# Fitting a nanobody to a RimJ/RimL acetyltransferase

A proline in a loop of the target, with a nanobody tryptophan resting against it, was the landmark of this site. Around it ran strands that mixed hydrophobic and charged side chains. The target was a RimJ/RimL family protein N-acetyltransferase from Micrococcaceae, possibly just one domain of it.

Target sequence: MELIDFSQPPTLTDDGLTLRKHRLEDVDAVYERCRDAASIAWTTIPREYTRDMAEEYVKGLLAGDGPTWSWALEADGTYAGTLDLRFSGVDNAEELELARADAERFGGVRPLPTGEVGFVTHPAFRGRGLMGRAVRLGLGEAFRRGLIERAVWKAKAGNVGSLKAARAAGFPPHIEAPAILSERGINNDGWVSVLTREQWETAQSEAG

Starting nanobody: EVQLVESGGGLVQAGGSLRLSCVASGITGPLKNMAWYRQPPGNERDWVATITNSGTKYADSVKGRFTVSRDNAKNTLYLQMNSLEPEDTATYYCWDQDYLIWGQGTLVTVSS

Here is the predicted structure of the unmutated complex.
Amino acid sequence: MELIDFSQPPTLTDDGLTLRKHRLEDVDAVYERCRDAASIAWTTIPREYTRDMAEEYVKGLLAGDGPTWSWALEADGTYAGTLDLRFSGVDNAEELELARADAERFGGVRPLPTGEVGFVTHPAFRGRGLMGRAVRLGLGEAFRRGLIERAVWKAKAGNVGSLKAARAAGFPPHIEAPAILSERGINNDGWVSVLTREQWETAQSEAG
Amino acid sequence: EVQLVESGGGLVQAGGSLRLSCVASGITGPLKNMAWYRQPPGNERDWVATITNSGTKYADSVKGRFTVSRDNAKNTLYLQMNSLEPEDTATYYCWDQDYLIWGQGTLVTVSS
């Protein structure tokens, strides 16, 4: 069984799109995307975002504190966004230690191995289908390695851009989940979709 | 492994009542964020009611007629359905919002 260093997400490529580990050179682009009104409206990004916050964010991703693969998307060499895949319920000795703090919220019961996606597309790269391709690529790697039995996507209700990316990546139609998301002390209605390994395998068979 | 099993569905006349149960297994500690959904024949799955530590919420179509509750000593979520109408006919599903899993469903048929 392969041990996973979550601070070292695998580099993945597909036709001009690269998913790679973040680097300090990404700070300026992260800062730019986080000041965008749409990014703030649909994610947990603070409304008064500073460059120091962007730097702290990127440094945190490099440190790899949680059971998360965090990718910077590159489109033809330019930063295009961030994709996170947060693992829970994994059954690997090193991964289990990193995931145990997360497991405490389940009362010590280990759930099905799950990857929850989170992503933000840089505003200059929206509308090109890049994030849907990136999510498909990242989930494919996690499924092929046997790290997850299902993937989860959540978004604020109304975030059509996020929904389109999730659907393009193979997530089935979402359900409405009132009061599931918390932001700035306010519970928001959310959209949720779960992609099982069986569904992913069926999609691979039909595409191939 | 966490599993949810619904029961209590059946045939009932309009104006009647039913109580649905959803027993959770494979968890330790109390049930937390749970919900009921329903899928009318030939339709999509619709939200019915949610219970969290902060309280309860209901879809407008069931407010005042349905009550969601939980009994953590039994790891069981309940849906009390009163004043049932034919449009309440559906398969009712239990949803755990923390584990993001469904039960297998229990059919409720309300005849006029």

All structures and binding outcomes here were predictions about the interface, with no experiment behind them. Residues are numbered sequentially along each chain, not by an antibody scheme.

At the outset, the binder's framework Trp47 lay on that proline, target Pro178. Binder Tyr37 hydrogen-bonded to the backbone of target Glu176, while binder Trp95 and Trp102 covered target Ile175.

## 1. Y99N

We began in CDR3 with Y99N. Binder Tyr99 lay against target Phe106 and hydrogen-bonded to its backbone, while its own backbone bonded to target Arg150. Predicted affinity was essentially unchanged, and the edit was dropped. Asn99 kept only the Arg150 bond, but the nanobody shifted and found contacts with target Val109, Pro178 and Ile180, which may have offset the loss.

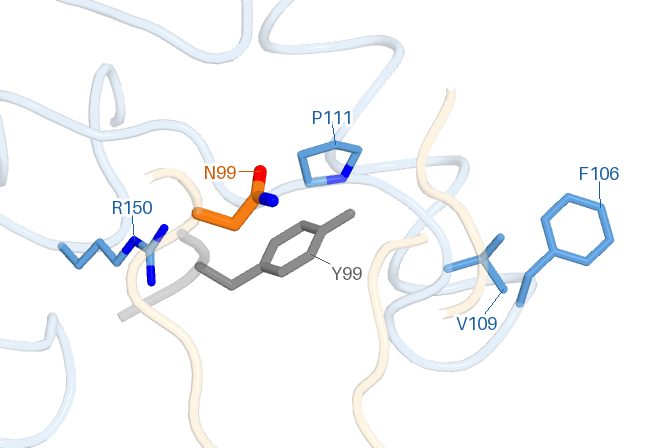
Y99N, with the old side chain in gray, the new one in orange, and target Phe106, Val109, Pro111 and Arg150 in blue. The close-ups each come from a single predicted structure, whose polar contacts are dashed; the text counts only contacts that most of the models share.

## 2. I27D

In CDR1, I27D put a charge where isoleucine had grazed target Val109. The design ranked about level with the start, which stayed in place. Asp27 settled against Val109, but a carboxylate presumably had little to gain from a hydrocarbon neighbor.

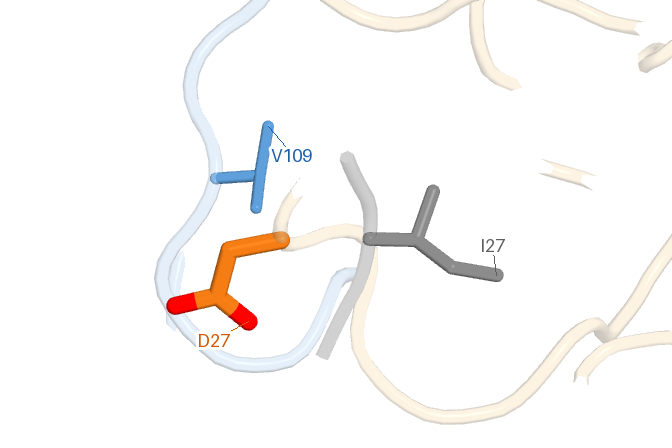
I27D beside target Val109.

## 3. Q97F

Next, Q97F replaced the CDR3 glutamine that rested on target Ile180. Computed binding went down sharply, and the edit was discarded. No reliable binding arrangement emerged, so there were no contacts to explain the loss.

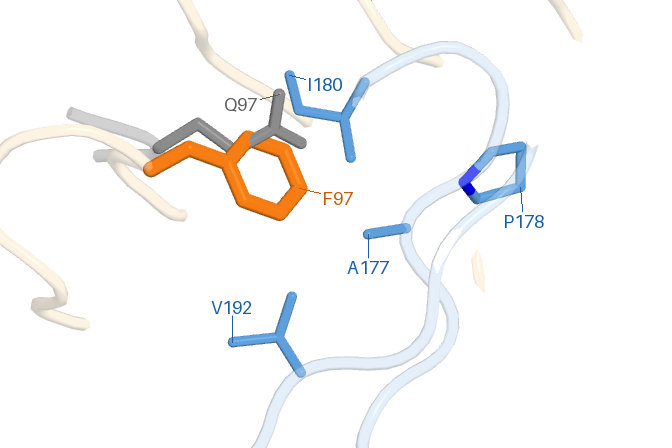
Q97F with target Ala177, Pro178, Ile180 and Val192.

## 4. K57Y

K57Y exchanged a CDR2 lysine, salt-bridged to target Asp189, for tyrosine. This ranked worse than the start and was set aside. The nanobody's placement became uncertain. Losing the charge pair may have mattered, as may fitting a rigid ring where a flexible chain had been.

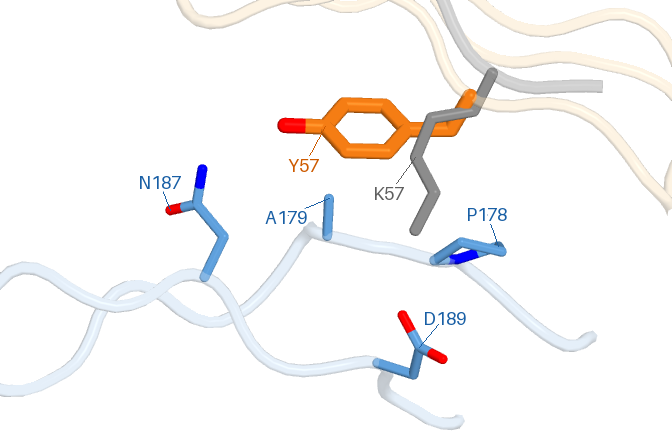
K57Y with target Pro178, Ala179, Asn187 and Asp189.

## 5. Y99F

Y99F removed just the hydroxyl from binder Tyr99, the residue bonded to the backbone of target Phe106. Predicted affinity increased, making this the best design so far. Phe99 lost that hydrogen bond, kept its backbone bond to target Arg150, and nestled among target Phe106, Val109 and Pro111. This nonpolar patch probably suited a plain aromatic ring.

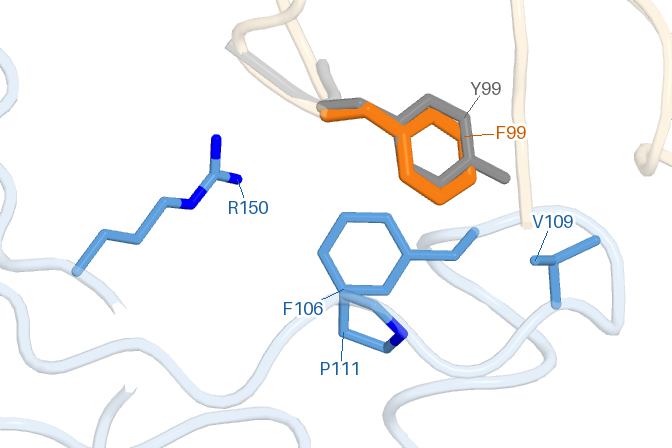
Y99F with target Phe106, Val109, Pro111 and Arg150.

## 6. G26N

With Y99F carried forward, G26N added a side chain to a CDR1 glycine that only brushed target Val109. Computed binding held steady, and glycine stayed. Asn26 remained just as peripheral. Elsewhere, a few contacts formed and one disappeared, with no evident net benefit.

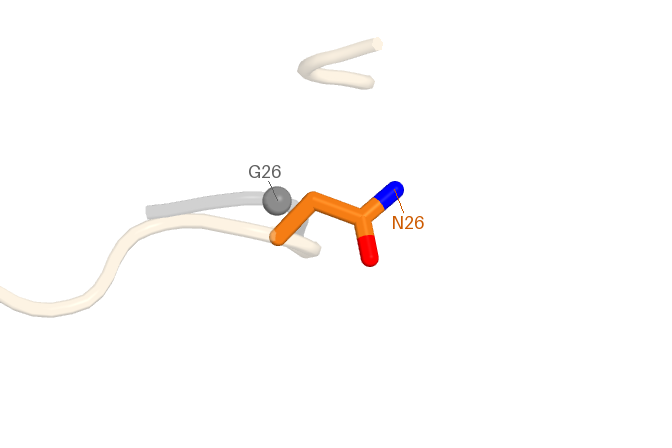
G26N, with no target residue near enough to be drawn.

## 7. T52Q

T52Q lengthened a CDR2 residue that had been in faint contact with target Asn187. The edit was computed to be unfavorable and was not kept. Gln52 did gain a hydrogen bond to the backbone of target Ala179, but perhaps that bond could not repay the cost of immobilizing a longer polar chain.

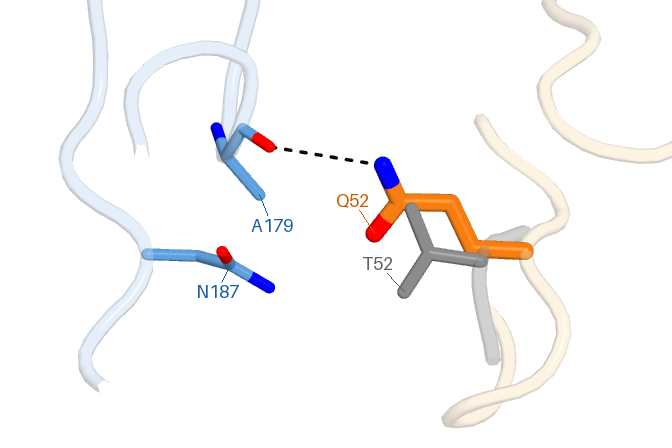
T52Q near target Ala179 and Asn187.

## 8. T50S

Nearby in CDR2, T50S took a methyl group from the threonine that skimmed target Pro178. Predicted affinity decreased, so threonine remained. Ser50 touched the proline just as lightly, leaving the decline without a clear structural explanation.

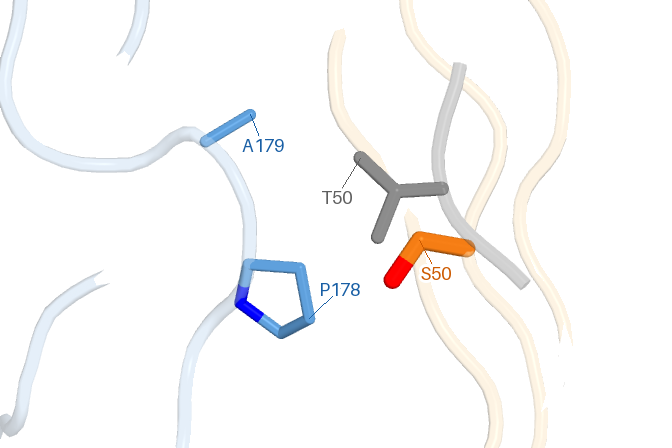
T50S beside target Pro178 and Ala179.

## 9. T50Y

T50Y placed a large ring at that same light contact with target Pro178. It ranked far worse than the best design so far and was rejected. The complex could not be modelled with confidence. Together with serine, this suggested a position particular about side-chain size and shape.

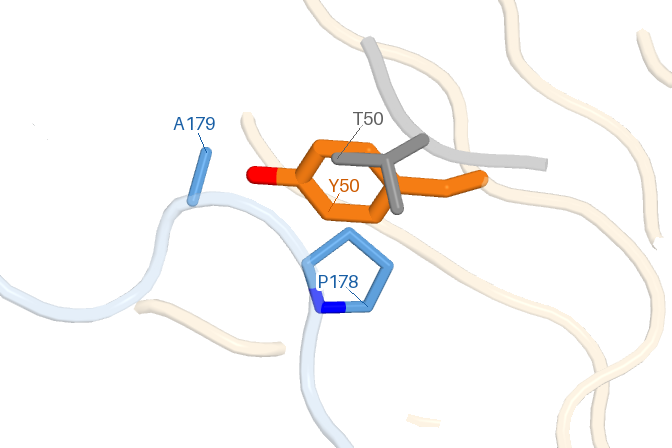
T50Y beside target Pro178 and Ala179.

## 10. I101V

Back in CDR3, I101V shortened an isoleucine that scarcely reached target Arg150. The ranking hardly moved, and the edit was left behind. Val101 made no persistent contact with the target, so the original touch probably contributed little.

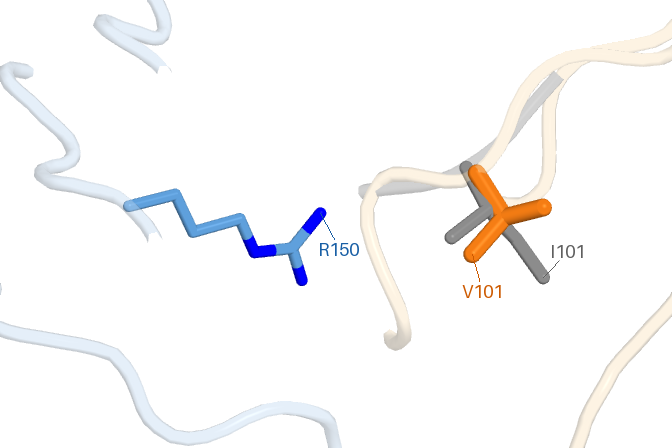
I101V near target Arg150.

## 11. T28Q

T28Q replaced the CDR1 threonine that hydrogen-bonded to the backbone of target Gly107. Predicted affinity stayed about the same, and Thr28 was retained. Gln28 merely grazed target Gly107 and Val109, suggesting that the bond was dispensable.

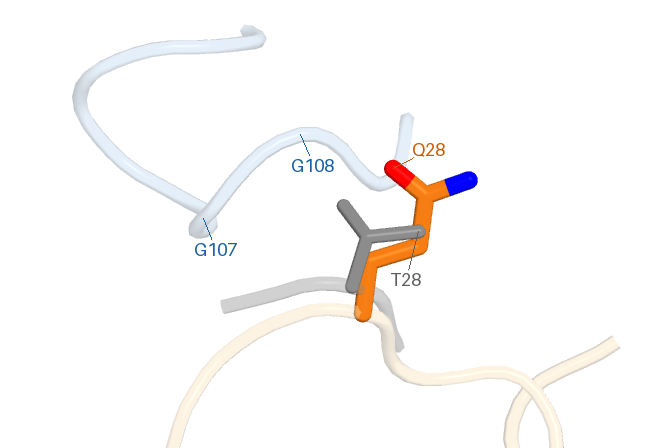
T28Q with target Gly107 and Gly108.

## 12. I101S

I101S put a small polar residue in place of the CDR3 isoleucine at the fringe of target Arg150. Computed binding went down, and the edit was dropped. Like valine, serine had no lasting target contact, but here the nanobody shifted. It gained contacts along target Pro178 to Ile180 and lost others at Phe106, Gly107 and Ile175. A branched hydrophobic residue here may have helped hold CDR3 in shape.

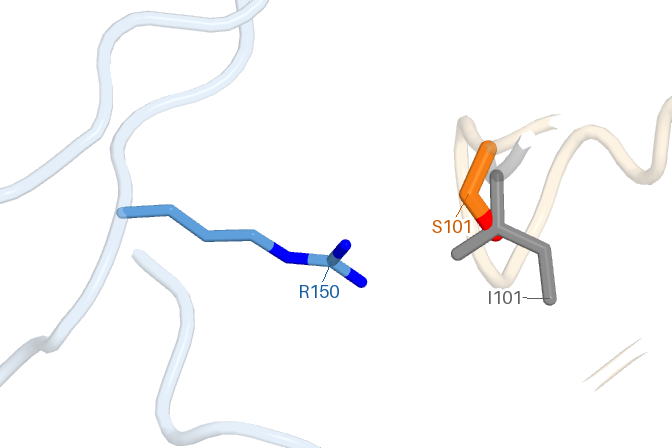
I101S near target Arg150.

## 13. T50F

T50F brought a purely nonpolar ring to the spot where binder Thr50 lightly met target Pro178. Predicted affinity decreased steeply, and threonine again stayed. Phe50 did press against target Ala177 and Pro178, but binder Asp46 ended up near target Glu176, another negative charge. Accommodating the ring may have cost more than its packing returned.

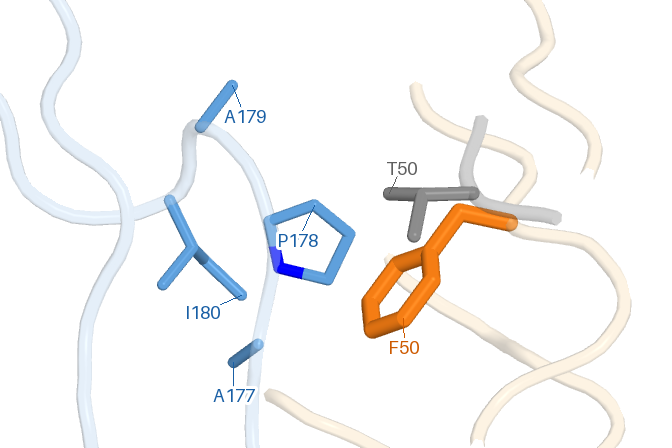
T50F with target Ala177, Pro178, Ala179 and Ile180.

## 14. Q97Y

Q97Y substituted tyrosine for the CDR3 glutamine lying on target Ile180. Computed binding went up, and the edit joined Y99F in the best design so far. Tyr97 spread across target Lys154, Ile180, Leu181 and Val192. Binder Thr50 and Thr52 gained hydrogen bonds to the target's Pro178 backbone and Asn187, respectively, although binder Tyr37 left target Ile175.

Why had phenylalanine fared so differently in step 3? Broader packing probably helped here, but a ring alone could not explain both results. The hydroxyl may have suited a partly polar setting, or the presence of Phe99 may have mattered. These steps did not separate the two.

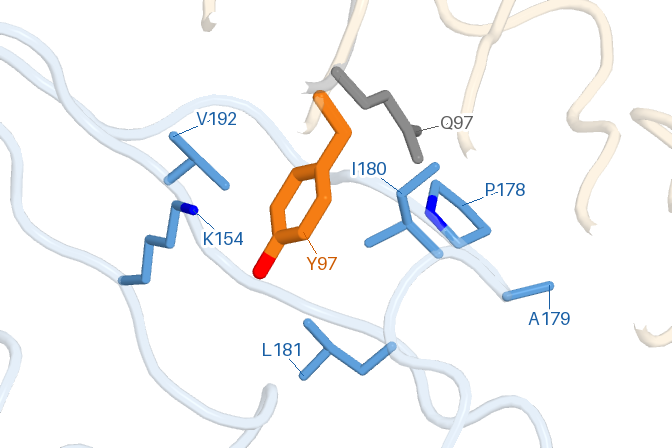
Q97Y with target Lys154, Ile180, Leu181 and Val192 among its neighbors.

## 15. D98N

D98N neutralized a CDR3 aspartate that made only glancing contact with target Phe106. It was computed to be strongly unfavorable and was discarded. No dependable model of the complex resulted. The carboxylate might have supported the loop's conformation, but its slight target contact did not explain so large an effect.

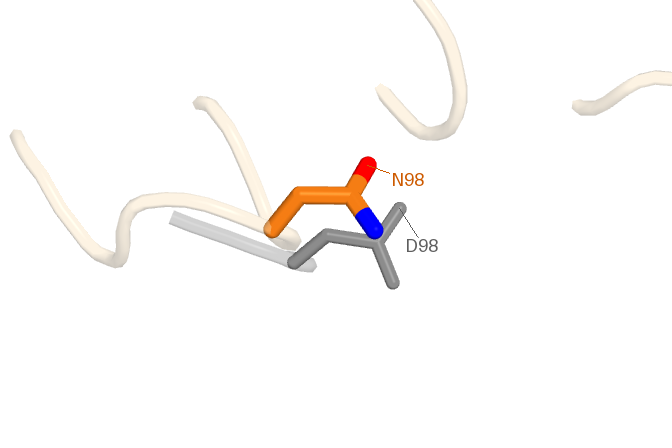
D98N, with no target residue close enough to appear.

## 16. L100V

L100V shortened the CDR3 leucine that lay against target Val152 and Lys154 and bonded through its backbone to target Arg150. The design ranked better, and the edit was kept. Val100 preserved that bond and sat on target Val152 and Val192, while the backbones of binder Tyr97 and Asp98 gained hydrogen bonds to target Lys154. The smaller side chain plausibly let the loop settle closer to the strand. The gain came despite binder Lys57 losing its salt bridge, Thr28 its hydrogen bond, and Phe99 its packing against target Phe106.

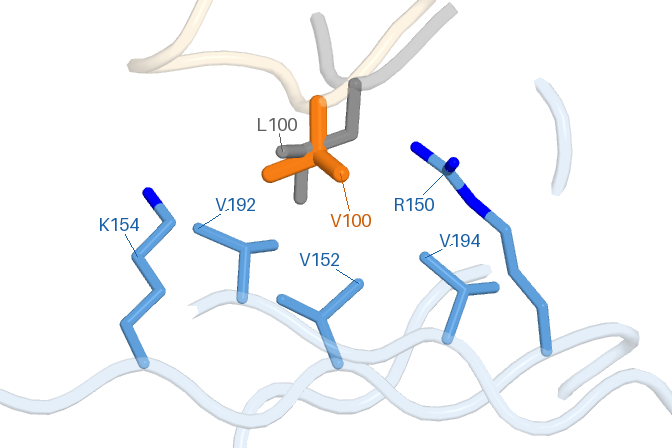
L100V with target Arg150, Val152, Lys154, Val192 and Val194.

## What this target wanted

The best design overall carried Q97Y, Y99F and L100V, all in CDR3. It ranked far better than the start, with a confidently predicted interface.

Final sequence: EVQLVESGGGLVQAGGSLRLSCVASGITGPLKNMAWYRQPPGNERDWVATITNSGTKYADSVKGRFTVSRDNAKNTLYLQMNSLEPEDTATYYCWDYDFVIWGQGTLVTVSS

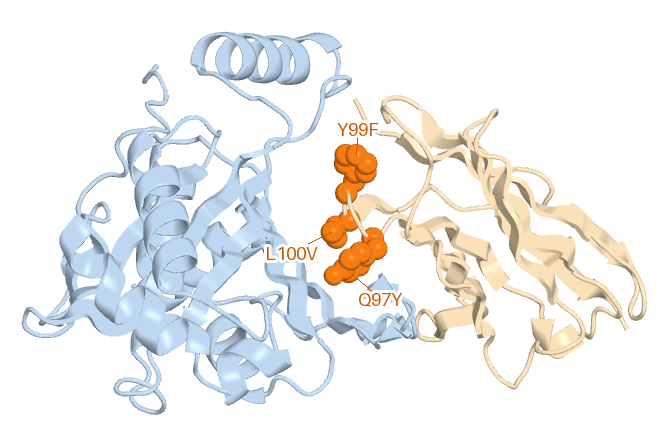
The whole final complex, with the target in pale blue, the binder in pale orange, and side chains differing from the start as orange spheres.

The predictions favored a CDR3 that combined hydrophobic packing with hydrogen bonds from its backbone to target Arg150 and Lys154. On the binder, that meant tyrosine at 97, compact valine at 100, and phenylalanine at 99, although the early packing of that last ring did not persist. They also favored keeping aspartate at 98 and a branched hydrophobic residue at 101.

Binder Tyr37, Trp47, Trp95 and Trp102 held the target stretch from Ile175 to Ile180, though no edit tested them. In CDR2, the predictions preferred threonine at 50 and 52 and lysine at 57, which finished against target Ala179. They disfavored rings at 50 and 57, serine at 50 and 101, glutamine at 52 and asparagine at 98, while the CDR1 edits made little difference. Several of the most sensitive positions had hardly touched the target, so a light contact was no sign that a residue could safely be changed.